Biochemist: The target is a cyanobacterial holo-[acyl-carrier-protein] synthase, the enzyme that attaches phosphopantetheine to acyl carrier protein.

Its sequence is: MIIDIQRQIYQSLSKSQAQNLGVVGQGIYLVEIDKFQMLRNILGESFEQRCFTEGERGHSFSGTRRLQFFAGRWAAKEAVVKAMERSRIPENSWLEIEIPKKATGEPSVLLTGEVKTIAQQLGIKRWLLSISHTSSYAVASAIALSS

The starting design, a 94-residue minibinder, is: DKLIKMLYEAILEGLEIDPSDMTRSEYVLLRLLIEEDERQIEKAAGKKNVKEPRKALYYLRKYTKNVRDRKYKKAKKYQKKAKKLIKKLKKEAN

In silico complex, binder last:
């Protein structure tokens, strides 16, 4: 499943990128949901506050849905960081990368602070982002585009 | 006690990662776990002997510092010391 998701993402990206767009970078990241749950249990409420914005925490999900939602957002933030692979992203940048939901329903990328400045220096104008999960994993793919 | 045992298990899982292959996310998560370890040690200070937990915390901090600085040979030295002591502490928490 994970390899198939990665392969599908790469196939789609290669076709689109070759034809039209300056790809600044791309990233894929997988989160093990059971491990993520353990970290949440250990770190408590402060974990969500340190890693997710107020906008991301403002939903009404609970239990398993809340766990899956945040695991997906975590995977998305890491995919965004990987897409900006120049390695100058600050260690505590989780709050400067927000993954809001568009009115059309799909996730999007909102950058603030230092991360926004770095993205502008890299020439990033927009993002393609997808998030998916199974009962065991959350996975995200991010593509940074110059146009 | 249950929380401390879970915390040590999570730290040990983070310490199984080769420091030269550690992703930014894995590094940040390990740093968060180490911060929580410090809070638990300070909460226990004055109530329990925290000498060995503080020693393990020192090794963990040296480990992450050397990983950050890409000094992987030094990092592996502290990784080994931290793993050994934290395994002992986890067993004692039972």
């Amino acid at each position: 499943m994970i390899i198939d998701i990665q392969r599908q993402i790469y196939q789609s990206l290669s076709k689109s990128q070759a034809q039209n767009l300056g790809v600044v970078g791309q990233g894929i990241y997988l989160v093990e949901i059971d491990k993520f749950q353990m970290l949440r249990n250990i770190l408590g409420e402060s974990f969500e506050q340190r890693c997710f914005t107020e906008g991301e925490r403002g939903h009404s999900f609970s239990g398993t849905r809340r766990l899956q939602f945040f695991a997906g957002r975590w995977a998305a933030k890491e995919a965004v960081v990987k897409a900006m692979e120049r390695s100058r992203i600050p260690e505590n940048s989780w709050l400067e990368i927000e993954i809001p939901k568009k009115a059309t329903g799909e996730p999007s990328v909102l950058l603030t602070g230092e991360v926004k400045t770095i993205a502008q220096q890299l020439g990033i104008k927009r993002w393609l982002l997808s998030i998916s999960h199974t009962s065991s994993y959350a996975v995200a793919s991010a593509i940074a585009l110059s146009s | 006690d249950k929380l401390i045992k879970m915390l040590y298990e999570a730290i040990l899982e983070g310490l199984e990662i080769d420091p030269s292959d550690m992703t930014r996310s894995e590094y940040v998560l390990l740093r968060l776990l180490i911060e929580e370890d410090e809070r638990q040690i300070e909460k226990a200070a004055g109530k329990k002997n925290v000498k060995e937990p503080r020693k393990a915390l020192y090794y963990l901090r040296k480990y992450t510092k050397n990983v950050r600085d890409r000094k992987y040979k030094k990092a592996k030295k502290y990784q080994k010391k931290a793993k050994k002591l934290i395994k002992k502490l986890k067993k004692e928490a039972n």

What is the site like?

Structural biologist: It is mostly helical. The target offers hydrophobic L39, I42, L43, W74 and W94, alongside charged R50, E78 and E91. The binder's first helix rests on I42, and its second runs across the rest. None of these binders has been made or tested; all structures and binding effects are predictions.

Biochemist: Taking that design as the parent sequence, how would L7E+R24N+S25I change the interaction?

Structural biologist: It is predicted to weaken it, leaving no reliable pose. In the parent, binder L7 touches target I42, R24 hydrogen-bonds to the target's P90 and E91 backbone, and S25 meets target E78. Putting charge beside isoleucine may hurt, but the three effects can't be separated.

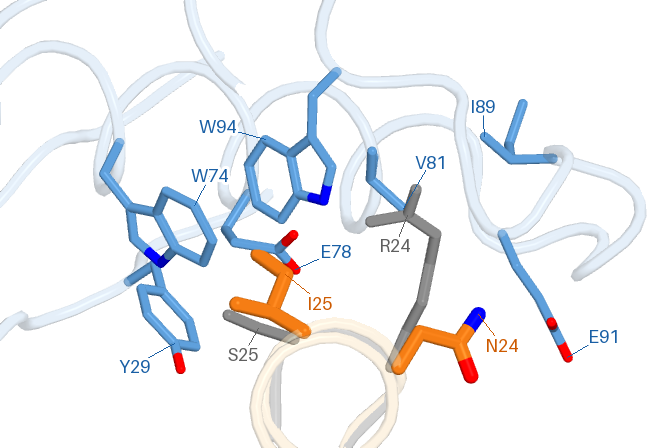
R24N and S25I overlaid on the parent's pose near target W74, E78 and E91, with old side chains gray, new ones orange and target residues blue. The close-ups each come from a single predicted structure, whose polar contacts are dashed; the text follows the consensus of the predictions, so the two can differ.

Biochemist: What's the likely effect of L7M?

Structural biologist: Likely no real change in binding, so the parent stays. Methionine rests on target I42 as leucine does, suggesting that either greasy side chain serves.

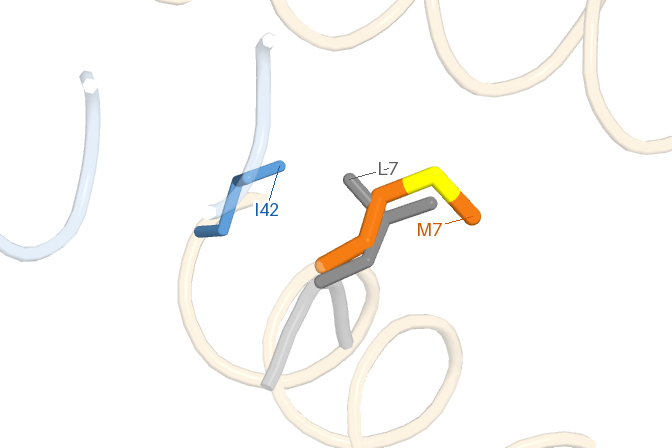
L7M beside target I42.

Biochemist: Would L32E bind any differently from the parent?

Structural biologist: Yes, more weakly in the prediction, and its placement becomes uncertain. Binder L32 lies against target L43 and R50. Glutamate might pair with the arginine, but losing hydrophobic contact and partly burying a charge probably cost more.

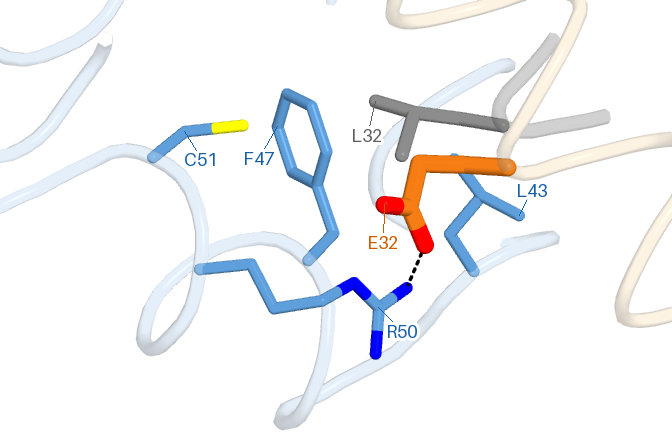
L32E among target L43, F47, R50 and C51.

Biochemist: Say whether S25M raises binding.

Structural biologist: It doesn't; predicted binding is flat. Serine sits against target E78, whereas methionine only grazes it, so the extra length seems to buy nothing.

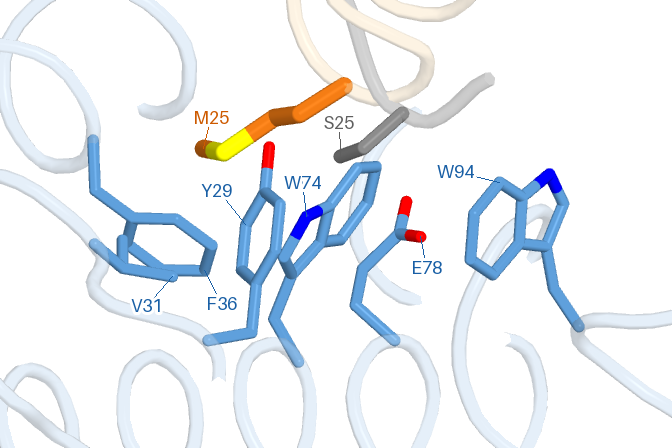
S25M near target Y29, W74, E78 and W94.

Biochemist: Could Y27F+L33P+R68P weaken the interaction?

Structural biologist: Yes, it likely does, and no dependable pose emerges. In the parent, Y27 touches target E91, L33 covers target L39 and L43, and R68 has no steady partner. Both prolines fall in binder helices and could disrupt them, though neither is tested alone.

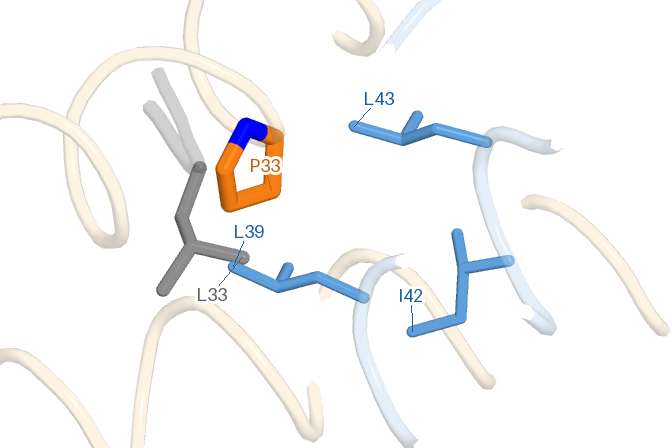
L33P near target L39, I42 and L43.

Biochemist: How should S25A+E36D+R39H rank against the parent?

Structural biologist: Below it in predicted binding, with no clear docking position. The mutant alters the binder's contact with target E78 and shortens E36, which leans on target L43. Replacing binder R39 should ease repulsion from target R50, but any relief is apparently outweighed. The culprit is unclear.

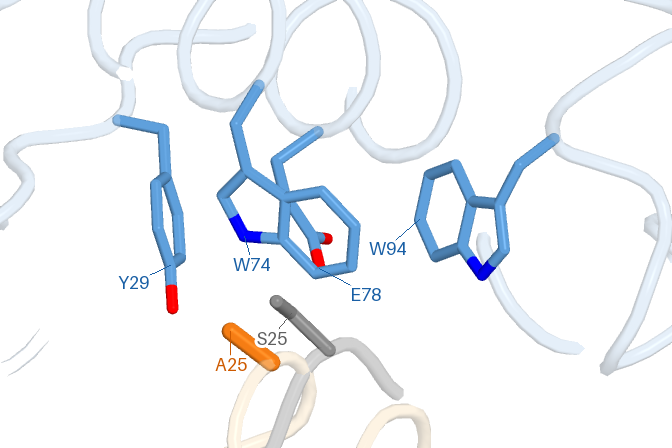
S25A near target Y29, W74, E78 and W94.

Biochemist: How would R24Q change the interaction?

Structural biologist: It would strengthen it greatly, by prediction, and this mutant becomes the parent sequence. Arginine lies along target E91, bonding to the backbone there and at P90. Glutamine keeps the P90 hydrogen bond, adds one to target S93, and nestles against target V81, I89 and W94. Binder S25 and V28 also reach target W74. The shorter, neutral side chain probably fits this partly hydrophobic recess better and lets the helix settle.

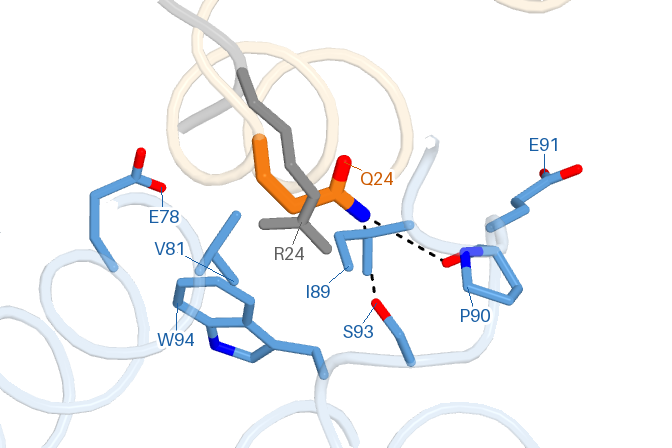
R24Q among target V81, I89, P90, S93 and W94.

Biochemist: What's the likely effect of L7E+L33A+E35D?

Structural biologist: Likely a large loss in binding, without a trustworthy pose. Binder L7 and L33 normally cover target I42, L39 and L43, while binder E35 forms a salt bridge with target R50. Stripping hydrophobic cover and shortening the acid could each contribute.

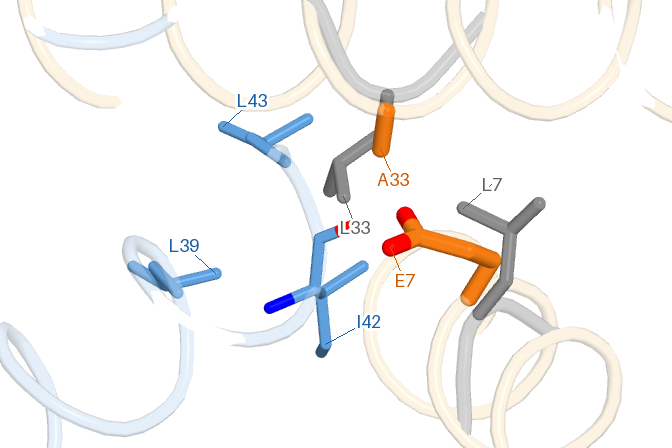
L33A and L7E overlaid on the parent's pose near target L39, I42 and L43.

Biochemist: Would S25A+V28I+L29A bind any differently from the parent?

Structural biologist: Yes, it is expected to bind more strongly, and it becomes the parent sequence. Binder A25 loses serine's hydrogen bond to target W74, but keeps its packing and its backbone bond to target E78, and adds target W94. Binder I28 meets both tryptophans, as valine does, with an extra carbon. Binder A29 releases target W74 but retains L39, and Q24 gains a backbone bond to target E78. The helix may sit more snugly, though no single mutation can be credited. S25A also appears in an earlier losing mutant, so context matters.

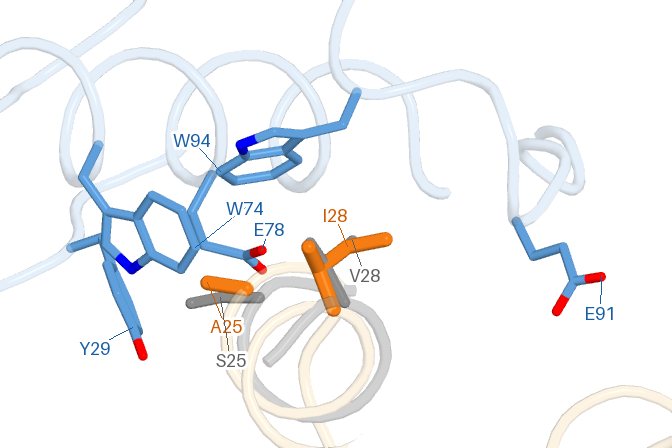
S25A and V28I near target Y29, W74, E78 and W94.

Biochemist: Say whether Y27F+A29M+E35A raises binding.

Structural biologist: It doesn't; it lowers predicted binding. Phenylalanine still touches target E91 but lacks tyrosine's hydrogen bond to it, and alanine gives up the salt bridge to target R50. Methionine extends beyond target L39 to F47 and W74, yet that added packing may not repay the lost polar bonds.

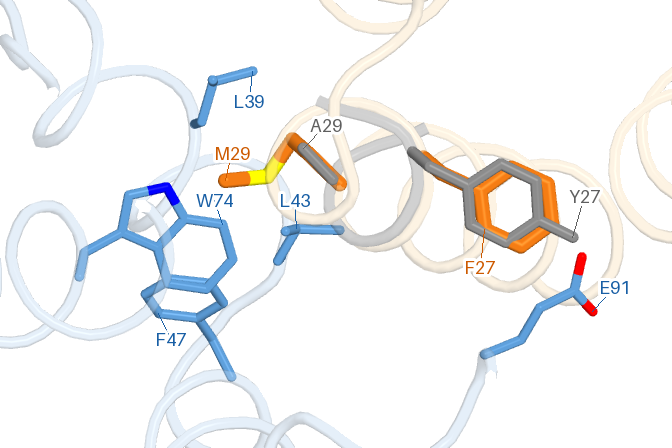
A29M and Y27F near target L39, F47, W74 and E91.

Biochemist: Could I34T weaken the interaction?

Structural biologist: Unlikely; it should stay similar. Neither side chain holds a steady contact with the target. Binder I28 slips off target W74, at no apparent cost.

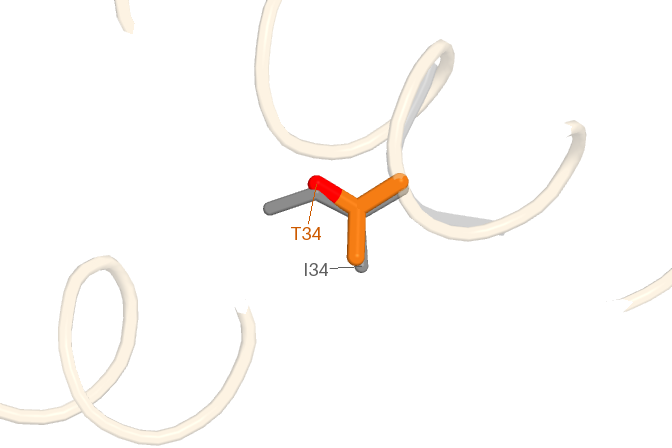
I34T, with no target residue close enough to draw.

Biochemist: How should L3F rank against the parent?

Structural biologist: Level with it in predicted binding. The ring rests on target I42 just as leucine does, finding no new partner for its extra bulk.

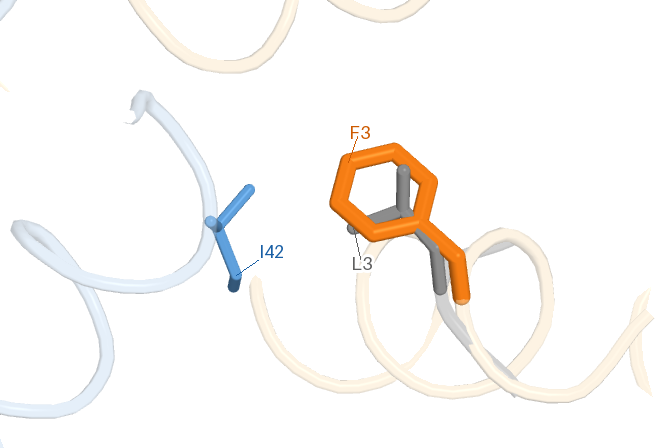
L3F beside target I42.

Biochemist: How would A25H change the interaction?

Structural biologist: It is predicted to weaken it sharply. Histidine keeps target W74, E78 and W94 but loses target Y29. Binder Q24 also loses its bond to target P90, and I28 and E36 come off target W74 and L43. Since flexible methionine is tolerated here in the starting design, I suspect the rigid ring's shape, more than size alone, shifts the helix.

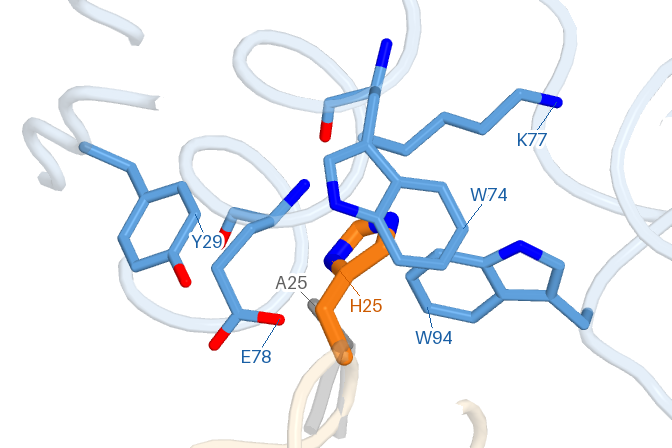
A25H among target Y29, W74, K77, E78 and W94.

Biochemist: What's the likely effect of A10V+E13D+R70K?

Structural biologist: Likely a loss in binding. Where alanine only brushes target I42, valine packs against it and target M38, but binder L3 loses I42. Aspartate drops glutamate's salt bridge to target K35, and lysine moves from target R88 to S87. The broken bridge is a plausible cause, though it isn't isolated.

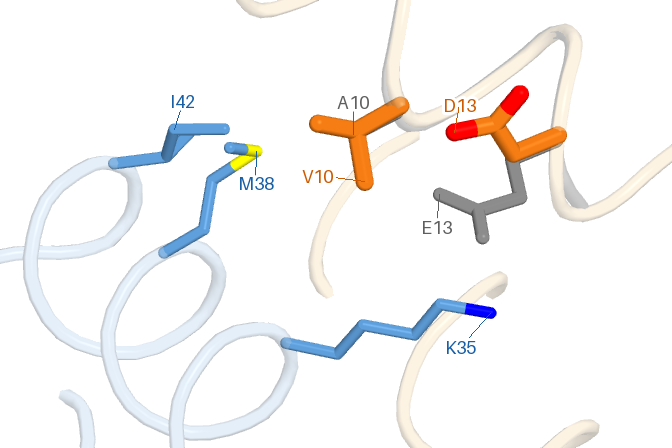
A10V and E13D near target K35, M38 and I42.

Biochemist: Would Q24N+L33Q+R70E bind any differently from the parent?

Structural biologist: Yes, far more weakly in the prediction, with no settled pose. Asparagine may be too short for glutamine's bonds to target P90 and S93, and binder Q33 puts a polar group where leucine covers target L39 and I42. Binder E70 could attract target R88 where arginine repels it, but that doesn't rescue the combination.

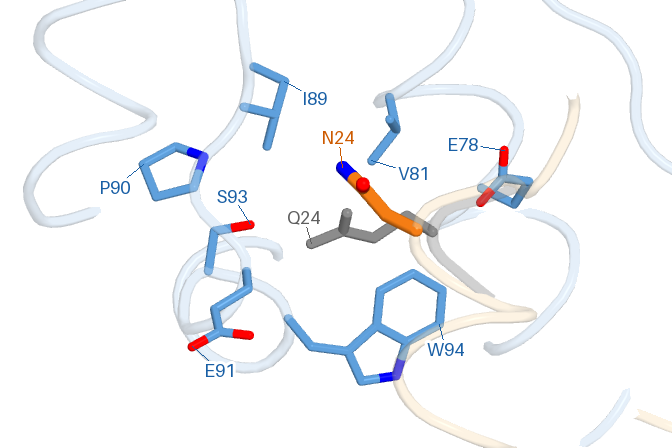
Q24N overlaid on the parent's pose near target V81, P90, S93 and W94.

Biochemist: Say whether G14F raises binding.

Structural biologist: It doesn't; computed binding is flat. Phenylalanine reaches target L39, which glycine doesn't, and binder L33 regains target L43. However, binder I28 and E36 lose target W74 and L43, so the changes may cancel.

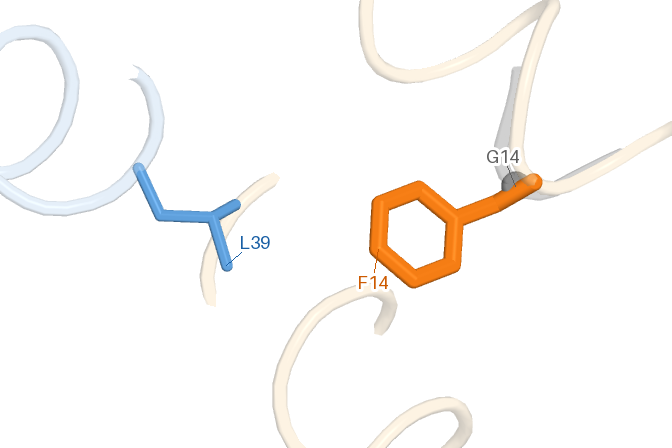
G14F beside target L39.

Biochemist: Which design comes out best overall?

Structural biologist: The one carrying R24Q+S25A+V28I+L29A. It is predicted to bind far better than the start, with a confidently modelled interface.

Its sequence is: DKLIKMLYEAILEGLEIDPSDMTQAEYIALRLLIEEDERQIEKAAGKKNVKEPRKALYYLRKYTKNVRDRKYKKAKKYQKKAKKLIKKLKKEAN

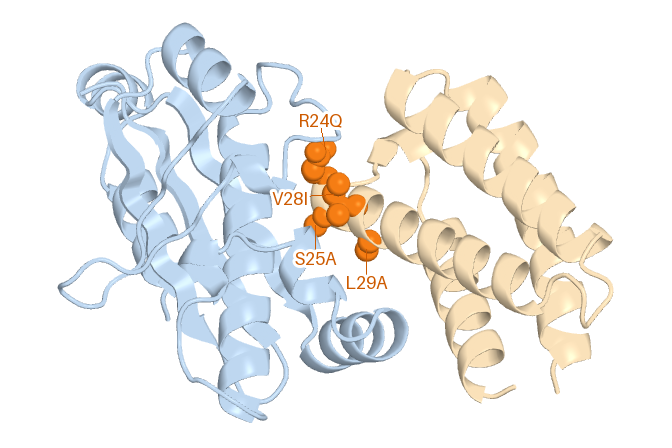
The final complex, with the target pale blue, the binder pale orange and side chains that differ from the start as orange spheres.

Biochemist: So what does this target want from a binder?

Structural biologist: The predictions favor a closely seated second helix. The clearest preference is glutamine at binder position 24, packing against target V81 and W94 while hydrogen-bonding to P90 and S93. Binder A25, I28 and A29 work well as a set against the target's tryptophans and L39.

They also favor leucines at binder positions 32 and 33 over the target's L39, I42, L43 and F47 patch. Hydrophobic residues at binder positions 3, 6 and 7 cover target I42, with some latitude at 3 and 7.

Around that core, the best design pairs binder E13 with target K35, binder E35 with target R50, and binder Y27, R31 and R68 with target E91. Their individual worth is uncertain, since none is changed alone.

The clearest things to avoid are glutamate at binder position 32 and histidine at 25. Helix prolines, shortened salt-bridging acids, asparagine at 24 and replacements for L33 are suspect too, but only from combined mutations. Extra bulk at binder positions 3 or 14 brings no predicted gain.